User: How can a nanobody grip a mostly helical surface that mixes greasy side chains with lysines and polar amides? That is the problem posed by this transcriptional regulator from Bacteroidota.

Target: MKAVFIIFNQAITNKVEKALELAQIKGFSKWNEMVGAGSNEGEPHLGTHVWPSLNSGIFTVLEDEKVKTLLNLIEQINNIAEAQGIHAFVWNIETMV

Starting nanobody: QVQLVESGGGLVQAGGSLRLSCAASGRDSSINVIGWFRQAPGKEREIVGAIFLSNGFIYYADSVRGRVTISRDYAQNTVYLQMNSLKPEDTAVYYCAAAASLFIELDPENREASYWGQGTQVTVSS

Structure prediction before any mutation:
């Protein structure tokens, strides 16, 4: 089993949710209105009048086949999302309850 | 500009097999996915599966997983849909599509190119 965390600009939420649907992922946790700043040249996402963008995050636990499908779909979003930024992180789960 | 022509549809008995072909011609550098969709009478069009041109990854919808295989012939610029163990529920018009992504329906202001074939009828008799 793998843990997957996806962080993305709130503006592309519909695409991320479609990717979950296409990957047949029914169980996930979602965070809205996350703030953050990148270490690169991108705009910060602080939810303020000056920097109004916010991030969302999704956490899900998946079998390897679904991880492969989801990551390929996220890559497509990243290719068309015009500097919006989307990142997925994957790690092994040693123990679950 | 890309043109897509489907072939290989027809009438087949349940449990049988059928191979659909999608011949592509023309060019559009924004195209990154070639896929198969189907629409049964009175139902919404649904994805069957697709091949990602950048890395060869193949997506399959759960409704057909294990019963279909997508392959590509680069020399003929053709994408195939091999369907096995056909059921009456598989009866539909099958469309080949080429697009920038599988997300083309989610952003009507996104001016991504999408190209569709005319469709080929598949009828599975009991």
């Amino acid at each position: 089993m793998k843990a997957v965390f996806i962080i993305f600009n709130q503006a592309i939420t519909n695409k991320v949710e479609k990717a979950l649907e296409l990957a047949q992922i029914k169980g996930f946790s979602k965070w809205n209105e996350m703030v953050g700043a990148g270490s690169n040249e991108g705009e910060p996402h602080l939810g303020t009048h000056v920097w109004p963008s916010l991030n969302s995050g999704i956490f899900t636990v998946l079998e390897d086949e679904k991880v492969k499908t989801l990551l390929n779909l996220i890559e497509q979003i990243n290719n068309i999302a015009e500097a919006q930024g989307i990142h997925a992180f994957v790690w092994n789960i040693e123990t679950m309850v | 500009q890309v043109q897509l022509v489907e072939s290989g549809g027809g009438l087949v008995q349940a449990g049988g097999s059928l191979r659909l072909s999608c011949a592509a011609s023309g060019r559009d550098s924004s195209i990154n996915v070639i896929g198969w969709f189907r629409q049964a009478p009175g139902k919404e069009r649904e994805i069957v599966g697709a091949i990602f041109l950048s890395n060869g990854f193949i997506y399959y919808a759960d409704s057909v997983r294990g019963r279909v295989t997508i392959s590509r012939d680069y020399a003929q610029n053709t994408v195939y849909l091999q369907m096995n163990s056909l059921k009456p529920e598989d009866t539909a018009v099958y469309y080949c599509a080429a697009a920038a992504s599988l997300f083309i329906e989610l952003d009507p202001e996104n001016r991504e190119a999408s190209y569709w074939g005319q469709g080929t009828q598949v009828t599975v008799s009991s």

Advisor: It has to cover the greasy parts while leaving the polar groups water or a partner. All structures and binding effects here are inferred by computation, not observed. Numbering runs sequentially along each chain, with no antibody scheme. Each candidate changes the incumbent, the best binder so far, and is compared with it.

User: In CDR2, Y59 lies against target L22 and T69 and hydrogen-bonds to the L22 backbone. True or false: Y59H is predicted to favor binding.

Advisor: False; it is predicted to disfavor binding, and no reliable pose emerges. The shorter histidine probably cannot reach that backbone.

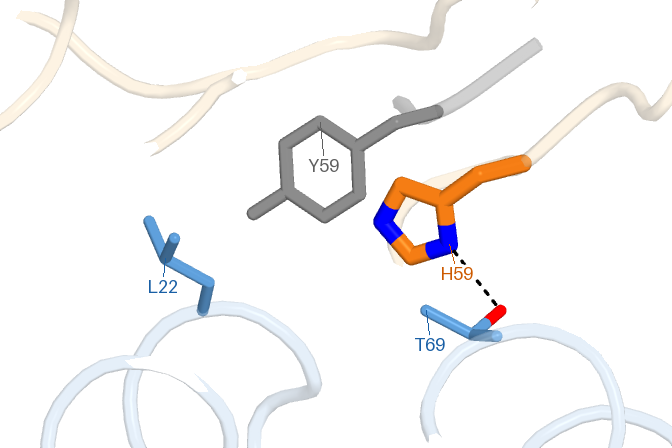
Y59H beside target L22 and T69, with the old side chain gray, the new one orange and target residues blue. Throughout, dashed lines are the polar contacts of just the one model drawn; the discussion ignores those that don't recur across predictions.

User: In CDR3, L102 touches target L22, and its backbone hydrogen-bonds to Q76. What would you expect from L102D?

Advisor: Expect weaker binding, likely, with no dependable pose. A carboxylate may be costly to bury beside leucine.

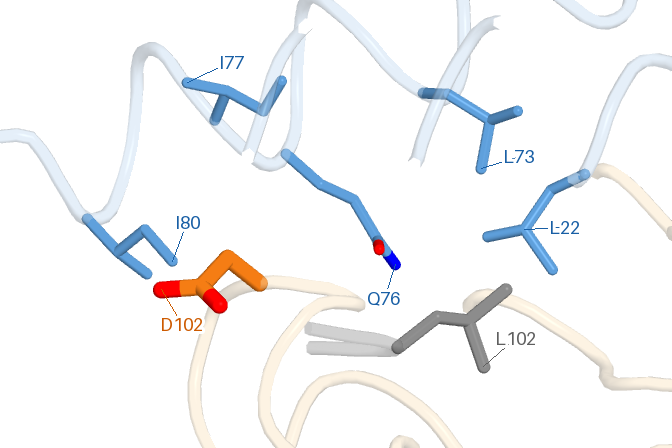
L102D overlaid on the incumbent's pose, near target L22 and Q76.

User: N55 hydrogen-bonds to target N72, F57 rests on K68, T69 and N72, and D107 forms a salt bridge with K15. If I drop N55Y, F57K and D107G together, do I miss a better binder?

Advisor: No, drop that candidate; predicted binding falls sharply and the pose is unresolved. Losing polar partners or putting lysine near target K68 could each contribute.

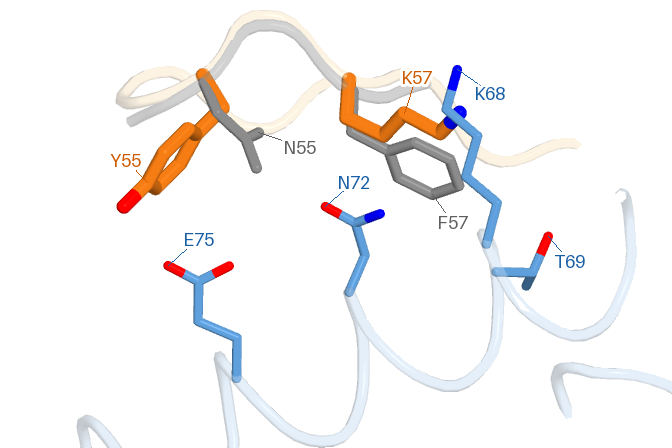
F57K and N55Y overlaid on the incumbent's pose, near target K68, T69 and N72.

User: F103 in CDR3 nestles among target K15, K18, A19, L73, Q76 and I77. What is the expected affinity change for F103I?

Advisor: None to speak of. Isoleucine keeps those neighbors except Q76. Binder I104 picks up target K15 and I80 while binder L106 leaves K15 and K18, so the loop may compensate. The incumbent stays.

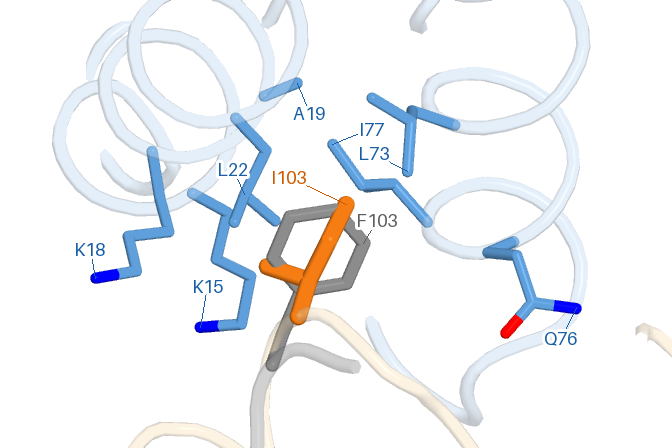
F103I among target K15, K18, A19 and I77.

User: S101 touches target I80, while F57 and Y59 meet at T69. True or false: combining F57I, Y59F and S101N is predicted to favor binding.

Advisor: False; modelled binding weakens, without a trustworthy pose. Phenylalanine lacks the hydroxyl to bond with target L22, but the other changes may matter too.

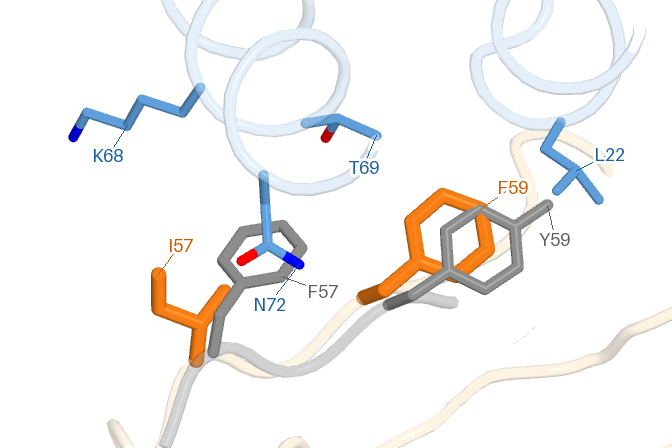
Y59F and F57I near target L22, K68, T69 and N72.

User: G56 in CDR2 has no lasting target contact. What would you expect from G56D?

Advisor: Expect much stronger binding, probably; this becomes the incumbent. D56 has no lasting contact either. Elsewhere, binder S101 bonds to the target's Q76 backbone, L102 settles against Q76, and L106 leaves K15 and K18. The contacts do not readily explain the gain, though replacing a flexible glycine might steady CDR2.

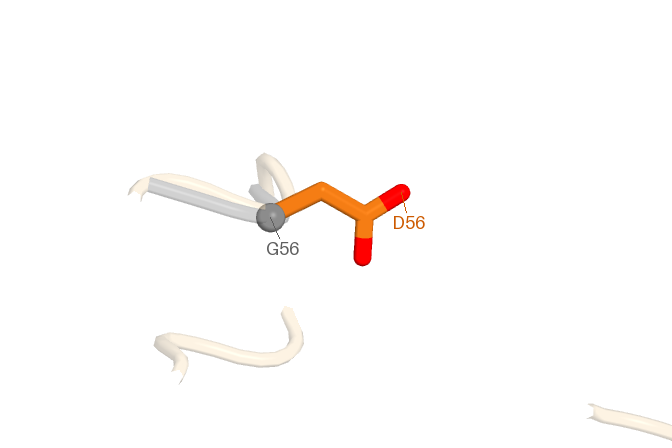
G56D, with no target residue close enough to draw.

User: F52 leans on target N72 and Q76, A100 grazes N79, and S101 has that backbone bond and touches I80. Would skipping F52H with A100T and S101L mean missing a better binder?

Advisor: No; binding is predicted to decline steeply, and no clear pose forms. Leucine cannot make serine's side-chain bond, but no single change can be blamed.

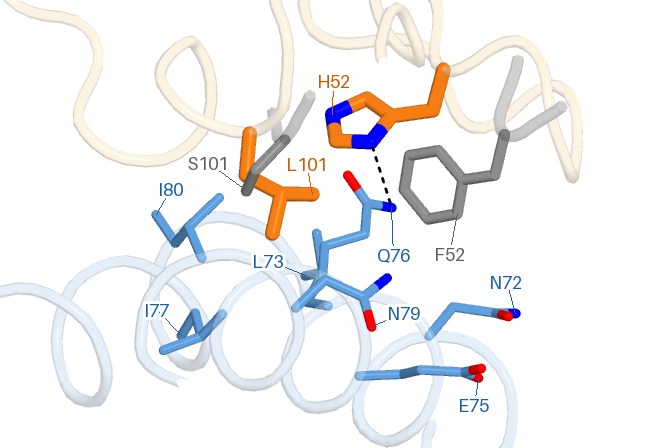
S101L and F52H near target N72, Q76 and I80.

User: S101 still meets target Q76 and I80, whereas E105 and R111 have no steady partners. What is the expected affinity change for S101Y, E105L and R111E together?

Advisor: An increase, so all three carry forward. Y101 spreads across target Q76, I77, N78 and N79, while L105 and E111 remain unengaged. Binder Y59 gains target L73, I104 gains N78, and F103 bonds backbone to backbone with Q76. The broad ring plausibly suits this loop, though this candidate does not isolate it.

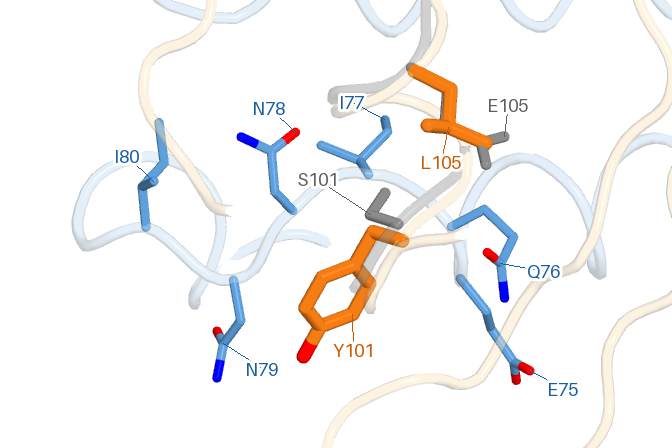
S101Y and E105L, with target residues E75 through I80.

User: V33 in CDR1 brushes target Q76, F57 covers K68, T69 and N72, and E112 hydrogen-bonds to N78. True or false: V33A, F57L and E112P together are predicted to favor binding.

Advisor: False; they are predicted to disfavor it strongly. The binder shifts, L57 meets target L73 instead, and A33 and P112 have no steady contact. Binder N55 and Y59 lose their hydrogen bonds, which new CDR3 contacts apparently cannot offset.

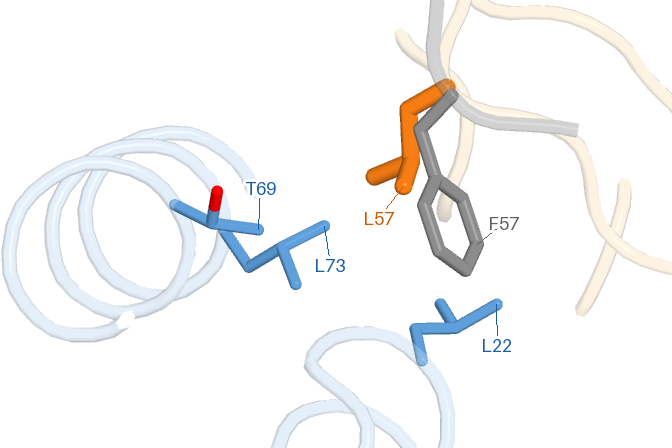
F57L with the old binder overlaid on the new pose, near target L22, T69 and L73.

User: F52 and F57 both touch target N72, and E112 bonds to N78. What would you expect from F52Y, F57M and E112D?

Advisor: Expect much weaker binding, likely, with no credible pose. An added hydroxyl, a lost ring or a shortened acid could each spoil the fit.

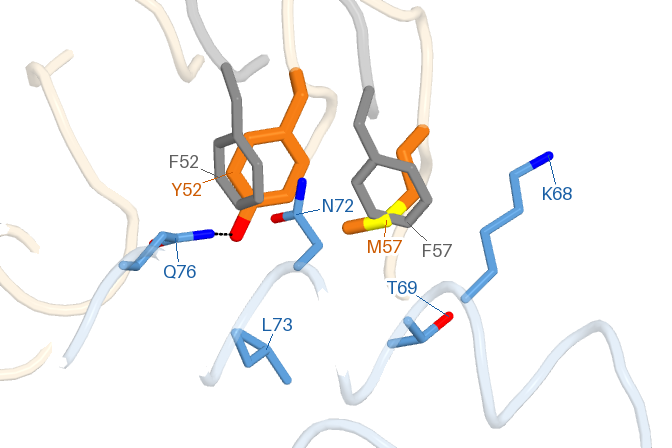
F57M and F52Y near target K68, N72 and Q76.

User: A100 skims target Q76, Y101 spans Q76 to N79, and L102 touches and bonds to Q76. I'm tempted to drop A100S with Y101W and L102K. Would I miss a better binder?

Advisor: No; computed binding is far weaker and the pose uncertain. Extra bulk or a buried charge might be responsible.

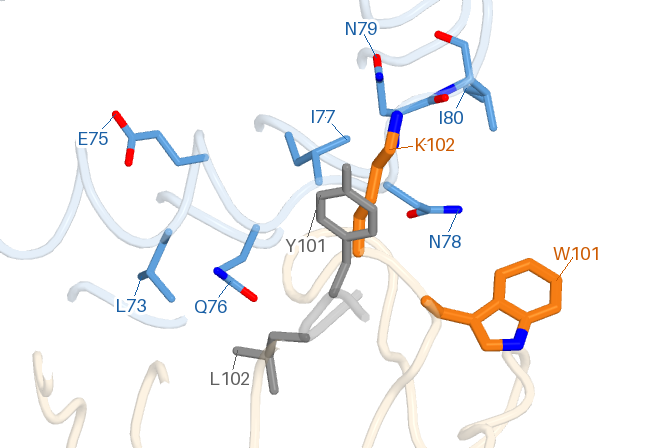
Y101W and L102K overlaid on the incumbent's pose, near target Q76 through N79.

User: What is the expected affinity change for F57V alone, replacing the ring over target K68, T69 and N72?

Advisor: A large decrease, with no reliable pose. Valine is greasy too, so this helix face probably needs the ring's reach and flatness.

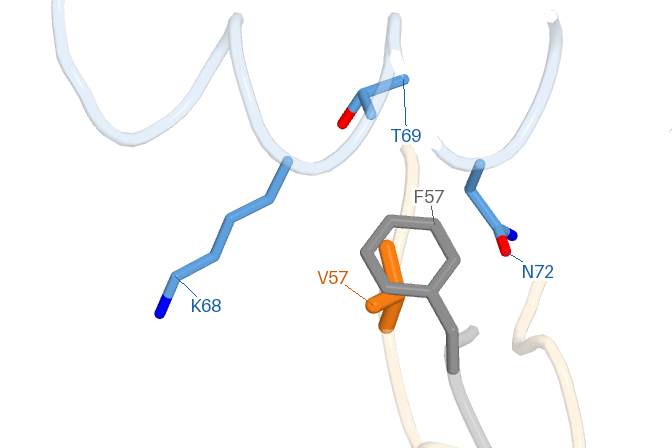
F57V beside target K68, T69 and N72.

User: F103 now contacts target K15, K18, A19, Q76 and I77. True or false: F103L is predicted to favor binding.

Advisor: False; modelled binding drops sharply. Leucine keeps only target K18 and I77, and binder Y101 slips from I77 and N78. Isoleucine was tolerated in the starting design, so side-chain shape or the altered surroundings may matter more than aromaticity.

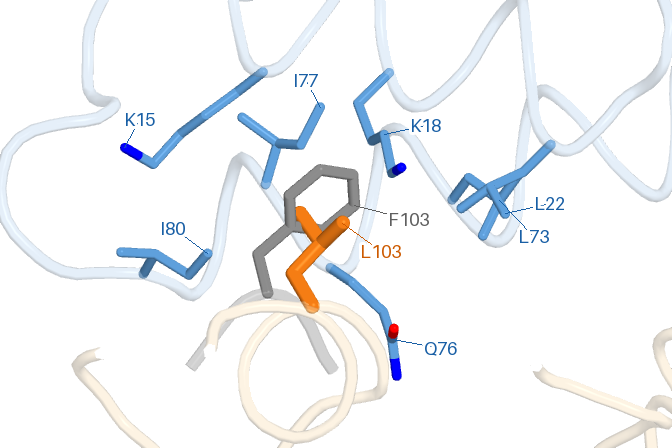
F103L near target K15, K18, Q76 and I77.

User: Y101 covers target Q76 through N79. What would you expect from Y101N?

Advisor: Expect weaker binding, likely. Asparagine reaches only Q76. Binder F103 loses its backbone bond and I104 leaves target N78, suggesting that tyrosine also seats its neighbors.

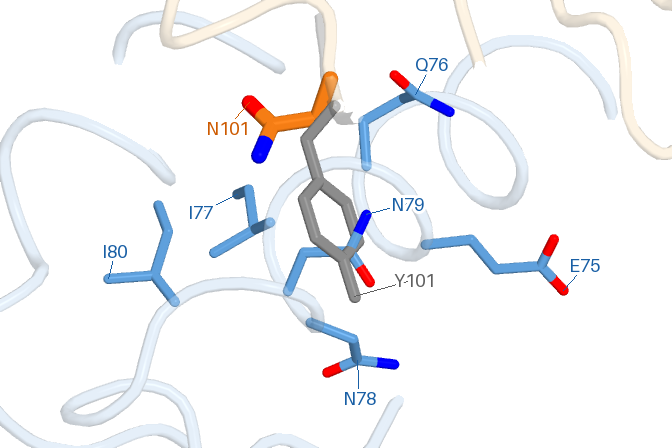
Y101N beside target Q76 through N79.

User: And Y101L, facing that same stretch? Would dropping it mean missing a better binder?

Advisor: No; predicted binding declines greatly. Leucine touches target Q76 and I80, while binder L102 loses packing against Q76 and F103 leaves K15. Greasiness alone seems a poor match for this amide-rich loop.

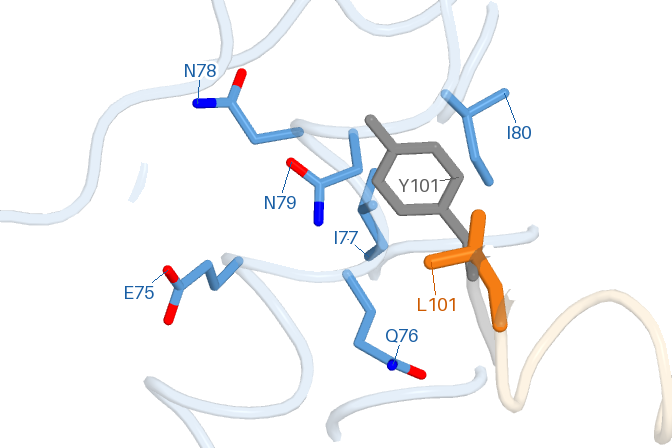
Y101L beside target Q76 through I80.

User: F57 and Y101 hold their usual patches around target N72 and N78, and L106 only grazes L22. What is the expected affinity change for F57L, Y101N and L106D together?

Advisor: A large decrease, and the binder shifts. L57 keeps target K68 and N72, N101 keeps only Q76, and D106 touches L22 and forms a salt bridge with K18. The framework gains bonds to target Q24 and K66, but these seemingly cannot repay the lost rings and loosened hold on Q76.

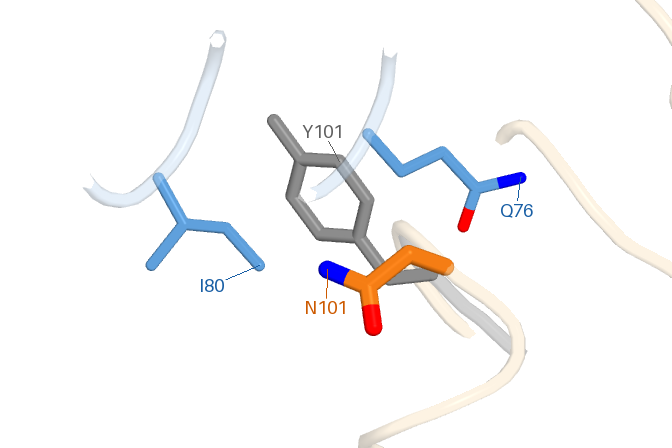
Y101N with the old binder overlaid on the new pose, near target Q76 and I80.

User: L102 touches target Q76 and bonds to it through its backbone. True or false: L102Y is predicted to favor binding.

Advisor: False; computed binding is far weaker, with no convincing pose. Since aspartate also fared poorly, the position probably suits a moderately sized nonpolar side chain.

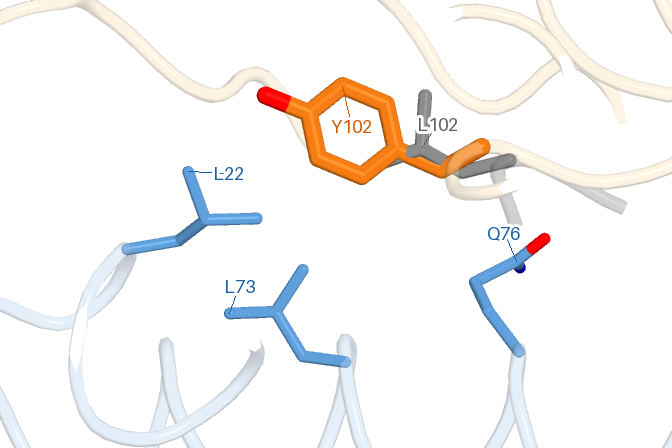
L102Y near target L22, L73 and Q76.

User: Which design comes out best, and what does this target want?

Advisor: The best carries G56D, S101Y, E105L and R111E. It is predicted to bind far better than the start, with a confidently modelled interface.

Final nanobody: QVQLVESGGGLVQAGGSLRLSCAASGRDSSINVIGWFRQAPGKEREIVGAIFLSNDFIYYADSVRGRVTISRDYAQNTVYLQMNSLKPEDTAVYYCAAAAYLFILLDPENEEASYWGQGTQVTVSS

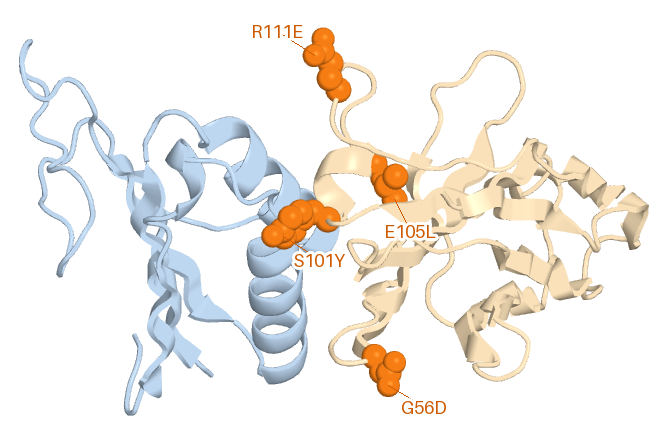
The final complex, with the target pale blue, the binder pale orange and the changed side chains as orange spheres.

In CDR2, the predictions favor phenylalanine at 57 over target K68, T69 and N72, and tyrosine at 59 bonding to the L22 backbone. They also favor aspartate over glycine at 56, for reasons that remain unclear.

In CDR3, they favor tyrosine at 101 across target Q76 to N79, leucine at 102 against Q76, and phenylalanine at 103 between K15, K18, A19 and I77. Binder F52, N55 and E112 supply further contacts with target N72, Q76 and N78, but were only changed in combinations, so their individual worth is uncertain.

The predictions argue against shrinking the rings at 57, 59 and 101, putting leucine at 103, or placing a charge or bulky ring at 102.